Student: The target is the HTH-type transcriptional regulator NsrR from Pseudomonadota.

Target sequence: MRLTLHTDYAFRILMHLTANNESLSTIDQIAKIYNISKNHLVKVVNTLVKAGFVEAIRGKGGGLRLAFKPKEINLGAVVRATEPDFALVECFLPTNSCIISPTCGLKHIFNKAISNFLKELDSYNLHDLSLNKEKIAGIAKI

Starting nanobody sequence: QVQLQESGGGLVQAGGSLRLSCAASGSISDLAIMGWYRQAPGKQREFVAISTAANNGYAGSVKGRFTISRDNAKNTVYLQMNSLEPEDTAVYYCNVLQGRNSYWGQGTQVTVSA

Predicted complex (target, then binder):
Amino acid sequence: MRLTLHTDYAFRILMHLTANNESLSTIDQIAKIYNISKNHLVKVVNTLVKAGFVEAIRGKGGGLRLAFKPKEINLGAVVRATEPDFALVECFLPTNSCIISPTCGLKHIFNKAISNFLKELDSYNLHDLSLNKEKIAGIAKI
Amino acid sequence: QVQLQESGGGLVQAGGSLRLSCAASGSISDLAIMGWYRQAPGKQREFVAISTAANNGYAGSVKGRFTISRDNAKNTVYLQMNSLEPEDTAVYYCNVLQGRNSYWGQGTQVTVSA
């Protein structure tokens, strides 16, 4: 099981903004630091803005910042906003063709596994990530 | 489709209490994240409280005075507000995140007089 690149990049943006909360960061700056294509990064930023985690300040001297304090940005909420679904097997999909689907005990077990995965993430916020301000800010100075 | 309706707002004197309710029009998963936000005139919307499947969280300014709770059987989230201060005056908004979809209520006015 693998989370999407969309979610991976979303966390990189959020961690960067957490470490650099004293100023606005541009998409160009983040793209250069994390070696992410600008086009892909724009899509991820749009998702984060729509979900309410990031604020985009338009105009000259504009950029990105967190919409709320790091302690107020739940990790489980981010993953819900950036993942398309958590369909681990065919029978979670709208196009389910599994002939045993109505009575499948495996579907129940996987649903419980997904619930536990989300519940674990729900116990953390952006402040709980172990990256400290100085390490990320030192990387950005390079 | 989920529609949210906040209620329980009103005028209260400083030190008083109010209980806000937010009822959802449809079934809400036990895994949904529910929360309260507020916006005072001329200010940005700010976080108040969140209820997740794991725990509850609060803004520093309300911690110890406000309590979020939810009744999944009624598809309702509550905000118990005690020891209200004039600075708590705002429109309070309910938010539900279910899957990728984020739903917002229309808001309920809370006014705390000195």
């Amino acid at each position: 099981m693998r989370l999407t690149l969309h979610t991976d990049y979303a966390f990189r943006i959020l961690m960067h903004l957490t470490a650099n909360n004293e100023s606005l960061s541009t998409i160009d700056q983040i793209a250069k630091i994390y070696n992410i294509s600008k086009n892909h990064l724009v899509k991820v930023v749009n998702t984060l803005v729509k979900a309410g985690f990031v604020e985009a300040i338009r105009g000259k001297g504009g950029g990105l910042r967190l919409a709320f304090k790091p302690k107020e940005i739940n990790l489980g909420a981010v993953v819900r906003a950036t993942e398309p679904d958590f369909a681990l097997v065919e029978c979670f999909l709208p196009t389910n063709s599994c002939i045993i689907s109505p009575t499948c005990g495996l579907k129940h077990i996987f649903n419980k596994a997904i619930s536990n995965f989300l519940k674990e993430l729900d116990s953390y916020n952006l402040h709980d990530l172990s990256l400290n301000k100085e390490k990320i800010a030192g990387i950005a100075k390079i | 489709q989920v529609q949210l309706q906040e209620s329980g707002g009103g005028l209260v004197q400083a030190g008083g209490s109010l209980r806000l309710s937010c009822a959802a029009s449809g079934s809400i998963s036990d895994l949904a994240i529910m929360g309260w936000y507020r916006q005072a005139p001329g200010k940005q919307r700010e976080f108040v409280a969140i209820s997740t499947a794991a725990n509850n969280g609060y803004a520093g300014s309300v911690k110890g005075r406000f309590t979020i709770s939810r009744d999944n059987a009624k598809n309702t989230v509550y905000l118990q507000m005690n020891s209200l201060e004039p600075e708590d005056t705002a429109v309070y908004y309910c938010n539900v995140l279910q899957g990728r979809n984020s739903y917002w209520g229309q808001g309920t006015q809370v006014t705390v007089s000195a």

Tutor: Every structure and outcome here is a computed prediction, with nothing measured in a lab.

Student: The first round swaps L31→P in the binder's CDR1. Is that affinity-enhancing, affinity-reducing or neutral?

Tutor: Strongly affinity-reducing, by prediction. L31 rests against target S115, and its backbone hydrogen-bonds to target R80. With proline, no reliable pose emerges. Its ring may distort the loop or lack leucine's reach.

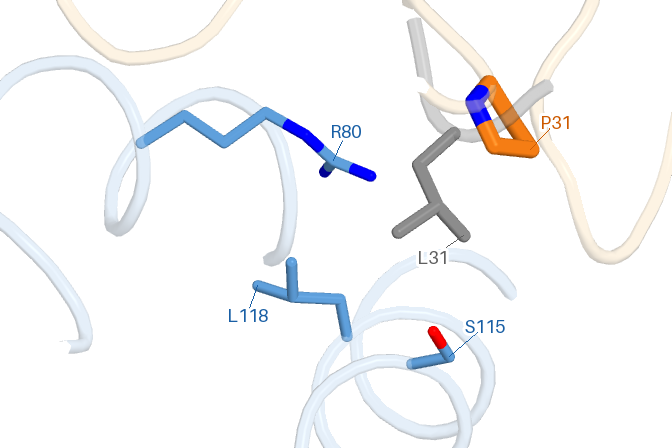
L31→P overlaid on the earlier pose, with the old side chain gray, the new one orange, and target R80, S115 and L118 blue. Each close-up shows one of several predicted models, with close polar atoms joined by dashes; the text goes by what most predictions agree on, which may be fewer bonds.

Student: After L97→R in CDR3, does the binder attach better?

Tutor: No, it is predicted to attach far less well. Leucine lies against target A77 and R80, whereas the arginine variant cannot be placed with confidence. A positive charge beside R80 is probably unwelcome.

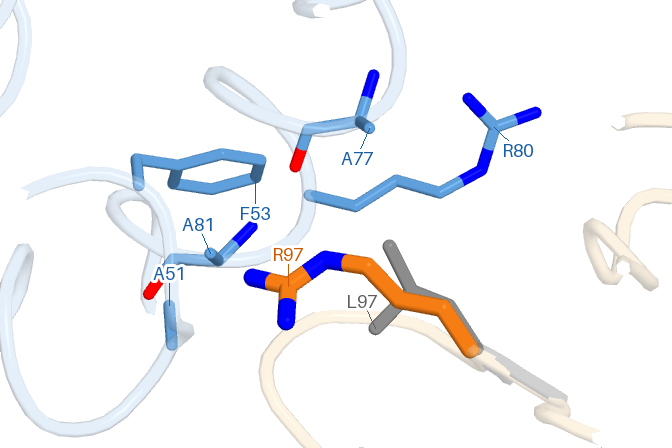
L97→R overlaid on the earlier pose, near target A77 and R80.

Student: Is L97→Y a poorer binder than the starting design?

Tutor: No, it is a better one in the prediction and becomes the working design. Tyrosine keeps target A77, trades R80 for A51 and F53, and hydrogen-bonds to the A51 backbone. A ring with a polar tip seems to suit this nonpolar patch. Binder L31, I33 and R100 also gain contacts with target L118, G76 and H6, respectively.

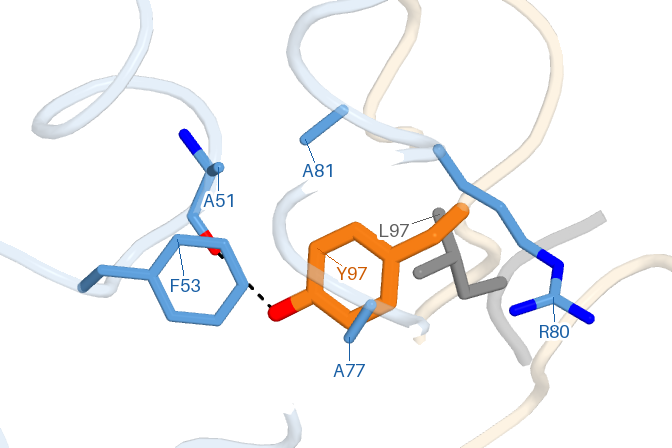
L97→Y with target A51, F53 and A77.

Student: How would you classify N55→V in CDR2?

Tutor: Neutral for predicted affinity, so it is not kept. Either residue only grazes target D122, which may be why little changes. Binder S102 loses its hydrogen bond to the target's K50 backbone at no evident cost.

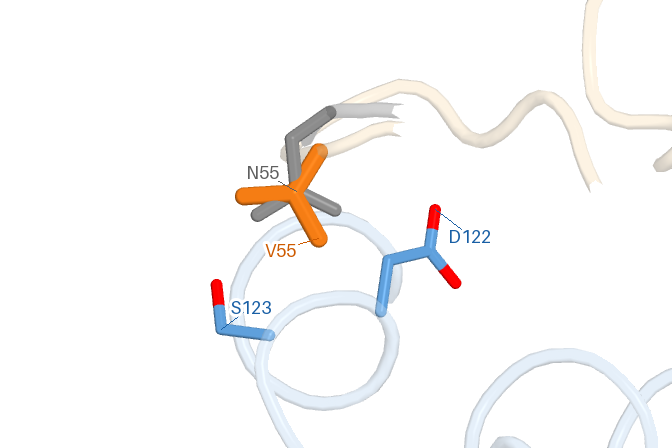
N55→V with target D122 and S123.

Student: Does R100→H in CDR3 improve attachment?

Tutor: No, modelled attachment is much weaker. Arginine leans on target H6, T82 and P84 and hydrogen-bonds to the backbone of R80, T82 and E83. Histidine preserves those bonds but packs against E83 in place of H6, while binder F47 loses target F68. Arginine's length or charge apparently matters beyond the backbone pairing.

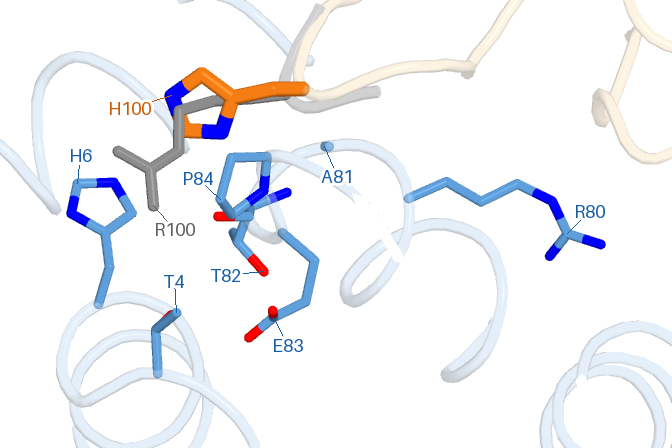
R100→H with target H6, T82, E83 and P84.

Student: Is S102→N, also in CDR3, poorer than the working design?

Tutor: Yes, it is expected to bind far more poorly. Serine sits against target A51 and hydrogen-bonds to the K50 and A51 backbone. Asparagine yields no trustworthy complex, perhaps because it is too large for so close an approach.

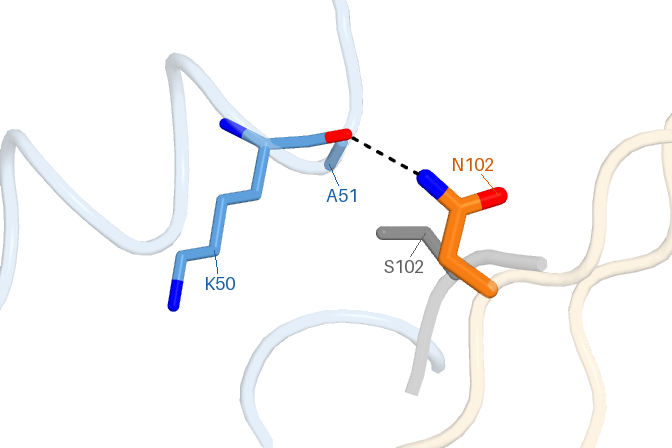
S102→N with target K50 and A51.

Student: Which way does the double swap N55→V/G99→N move affinity?

Tutor: Sharply down, as computed. Beforehand, binder N55 only brushes target D122, and G99 in CDR3 brushes target R80, E83 and P84. The variant has no dependable pose, which those faint contacts do not explain.

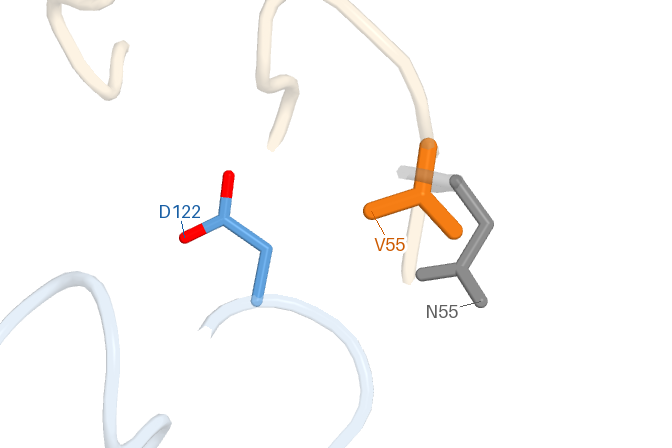
The N55→V swap overlaid on the earlier pose, near target D122.

Student: Does the binder hold on better after R100→N?

Tutor: No, its predicted hold is far weaker, with no convincing bound arrangement. Asparagine is short and uncharged, so it probably cannot span target H6, T82 and P84 as arginine does.

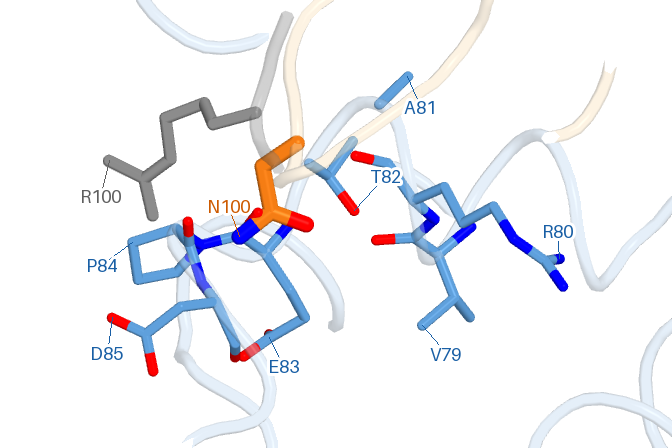
R100→N overlaid on the earlier pose, near target R80, T82, E83 and P84.

Student: Does N95→D in CDR3 make a poorer binder?

Tutor: Yes, a much poorer one by prediction, and its placement is uncertain. N95 has no steady contact with the target, so contacts offer no explanation. It might support the loop's shape in a way that a charged residue cannot.

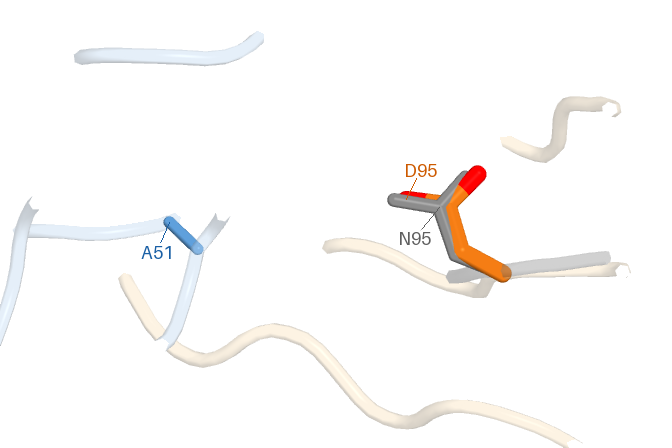
N95→D overlaid on the earlier pose, near target A51.

Student: Is Y97→E enhancing, reducing or neutral?

Tutor: It greatly reduces expected affinity. Tyrosine covers target A51, F53 and A77, while glutamate leaves no credible pose. Together with the arginine result, this suggests the patch rejects charge of either sign.

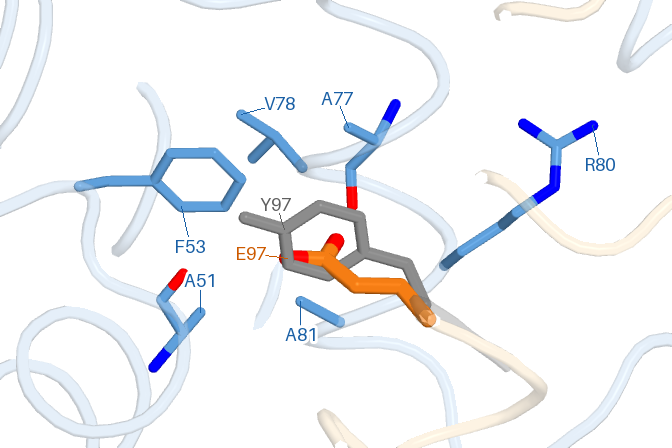
Y97→E overlaid on the earlier pose, near target A51, F53 and A77.

Student: Is attachment better with L31→T?

Tutor: No, it is modelled as far worse, without a reliable docking position. In the working design, leucine reaches target S115 and L118. Threonine is likely too short and polar to cover that helix surface.

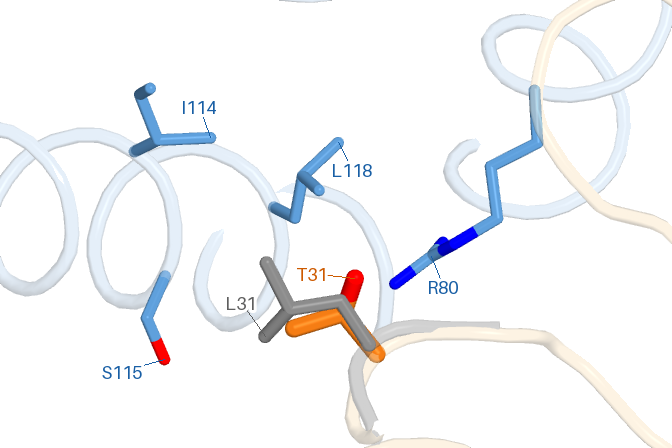
L31→T overlaid on the earlier pose, near target R80, S115 and L118.

Student: Is the A53→R variant, in CDR2, a poorer binder?

Tutor: Yes, far poorer in the prediction. Alanine nestles against target K119, and its backbone hydrogen-bonds to target D122. With arginine the pose becomes uncertain, plausibly through repulsion from K119.

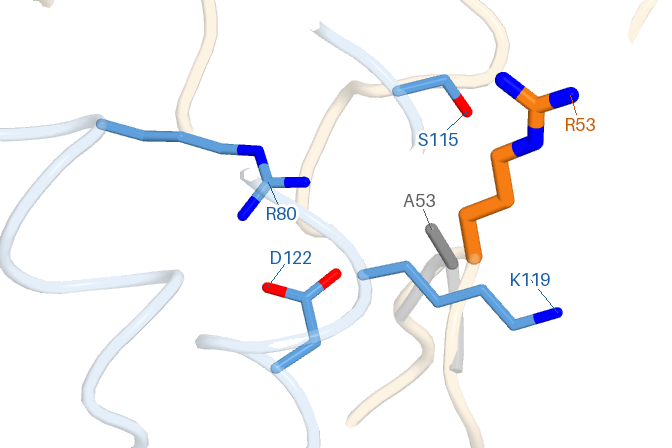
A53→R overlaid on the earlier pose, near target R80, K119 and D122.

Student: How do you classify G99→N alone?

Tutor: As predicted to enhance affinity, and it joins the working design. Where glycine hardly touched, asparagine meets target P84 and forms a backbone-to-backbone hydrogen bond with target R80, possibly steadying the loop. Binder Y97 gains target A81, though binder S102 loses its bonds to the K50 and A51 backbone. This same swap fared badly alongside the otherwise neutral N55→V, so effects need not add up.

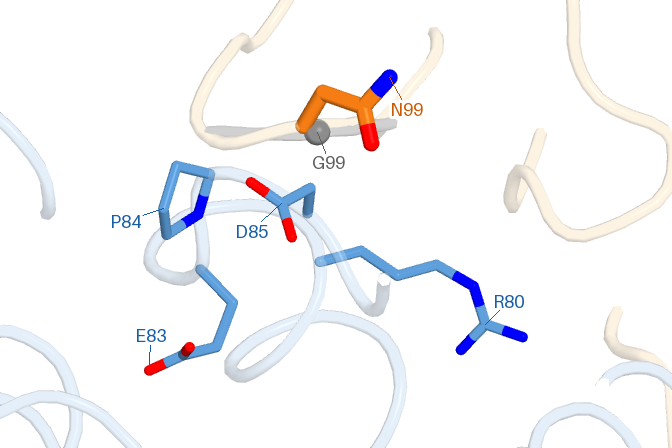
G99→N with target R80, E83 and P84.

Student: Does the binder attach better after S102→M?

Tutor: No, computed attachment falls steeply. Methionine touches target K50 as well as A51, and some contacts appear elsewhere, including binder I50 with target N74. However, binder N99 and R100 lose hydrogen bonds to target R80 and T4, respectively. The extra bulk may shift CDR3.

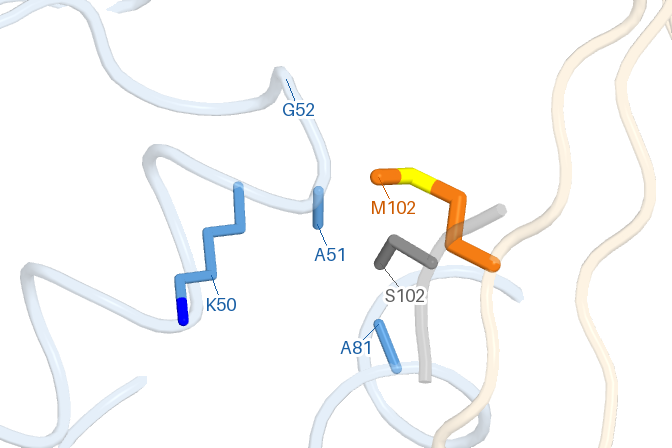
S102→M with target K50 and A51.

Student: Is L31→Y/Y97→L poorer than the working design?

Tutor: No, it is predicted to bind better, and both swaps carry forward. Y31 keeps the backbone bond to target R80 and the contact with L118, gives up S115, and adds F86, I114 and a hydrogen bond to N111. The restored L97 still covers target A51, F53, A77 and A81, without tyrosine's hydrogen bond, and binder S102 bonds to the A51 backbone again. The ring at 31 looks well matched to its hydrophobic neighbours, but the swaps come together, so neither earns the credit alone.

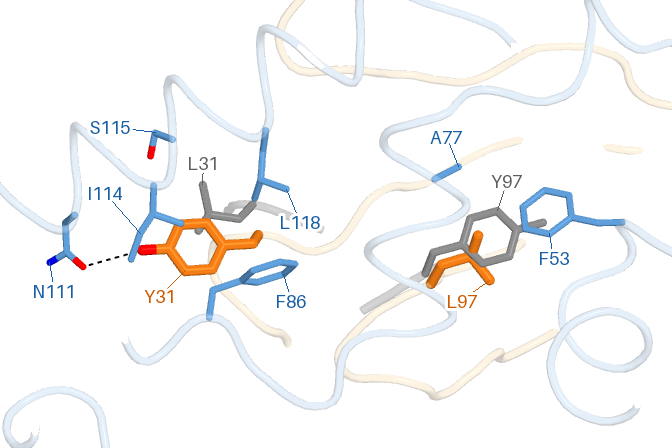
L31→Y/Y97→L with target F53, A77, F86, N111, I114 and L118.

Student: Does I33→A in CDR1 raise affinity, lower it or leave it alone?

Tutor: It lowers modelled affinity a great deal. Isoleucine touches target A77 and R80, but alanine reaches only R80, and binder Y31 loses target F86. New hydrogen bonds from CDR2 to target D122 apparently cannot make up for the lost packing.

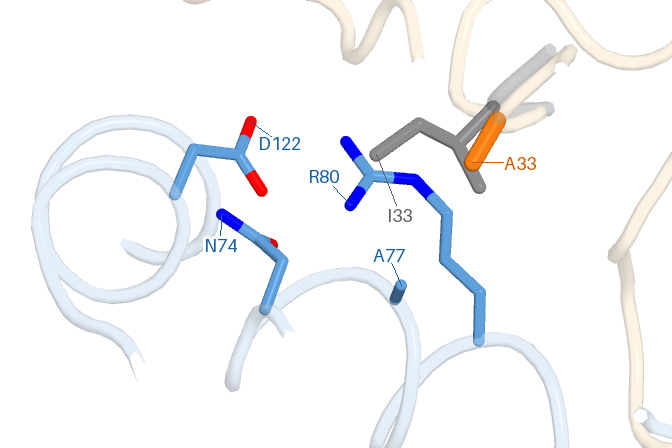
I33→A with target A77, R80 and D122.

Student: Does A53→E make the binder attach better?

Tutor: No, it is expected to attach about as before, so alanine stays. Glutamate keeps the contact with target K119 and the backbone bond to D122. Since a longer side chain fits, arginine's trouble here was more likely its positive charge.

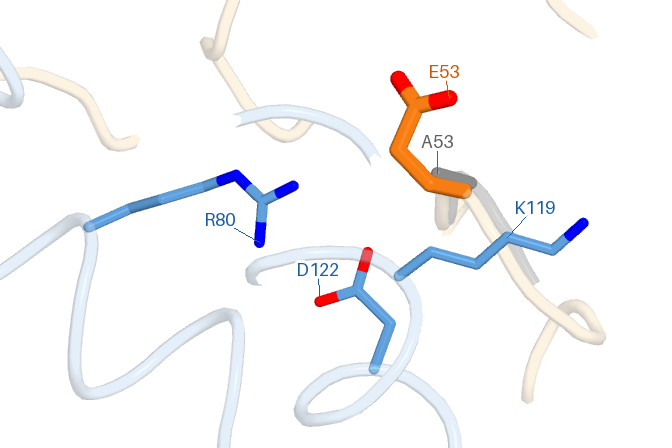
A53→E with target R80, K119 and D122.

Student: Is I33→F a poorer binder?

Tutor: Yes, much poorer, as computed. Phenylalanine touches target A77 and R80 just as isoleucine does, but binder Y31, Q44 and F47 lose their contacts with target F86, E55 and F68, respectively. The ring may wedge the surfaces apart.

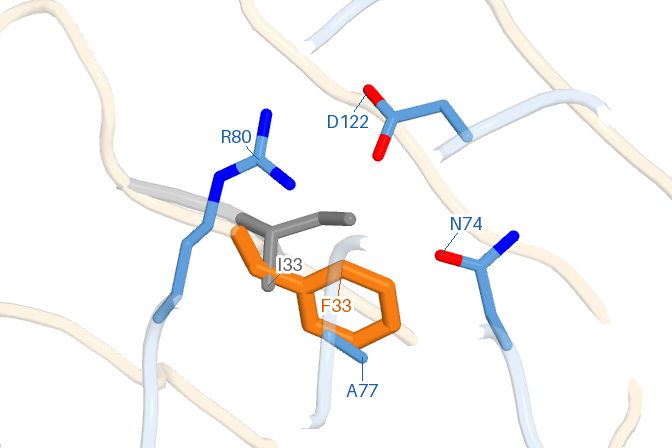
I33→F with target N74, A77 and R80.

Student: Which design is best overall?

Tutor: The one carrying L31→Y/G99→N, with position 97 back at leucine. It is predicted to bind far better than the start, with a confidently modelled interface.

Final sequence: QVQLQESGGGLVQAGGSLRLSCAASGSISDYAIMGWYRQAPGKQREFVAISTAANNGYAGSVKGRFTISRDNAKNTVYLQMNSLEPEDTAVYYCNVLQNRNSYWGQGTQVTVSA

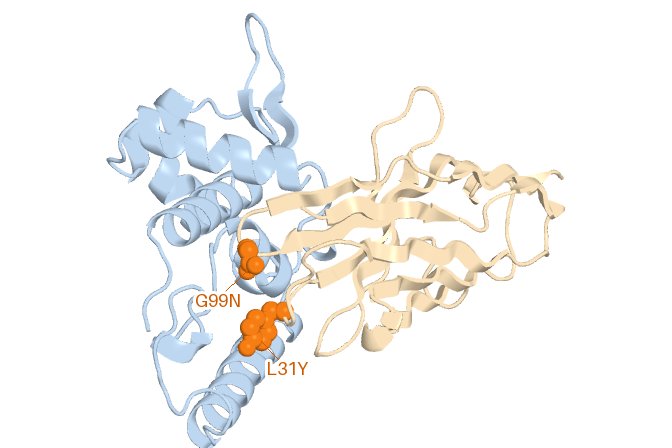
The whole final complex, with the target pale blue, the binder pale orange and the side chains that differ from the start as orange spheres.

Student: What does this target want from a binder?

Tutor: The predictions favor well-fitted hydrophobic contacts. That means tyrosine at binder position 31 against target F86, I114 and L118, a mid-sized isoleucine at 33 against A77 and R80, and leucine or tyrosine at 97 over A51, F53 and A77.

In CDR3, they favor N99 and R100 pairing with the target backbone around R80 to E83, a small serine at 102, and asparagine at 95. Around that core, CDR2 meets target K119, D122 and S123, framework Y37 and F47 cover target F68, and framework Q44 and W104 hydrogen-bond to target E55 and K50, though no swap tests those framework residues.

They argue against charge at binder position 97, arginine at 53, aspartate at 95, proline or threonine at 31, shrinking or enlarging 33, shortening 100, adding bulk at 102, and combining V55 with N99.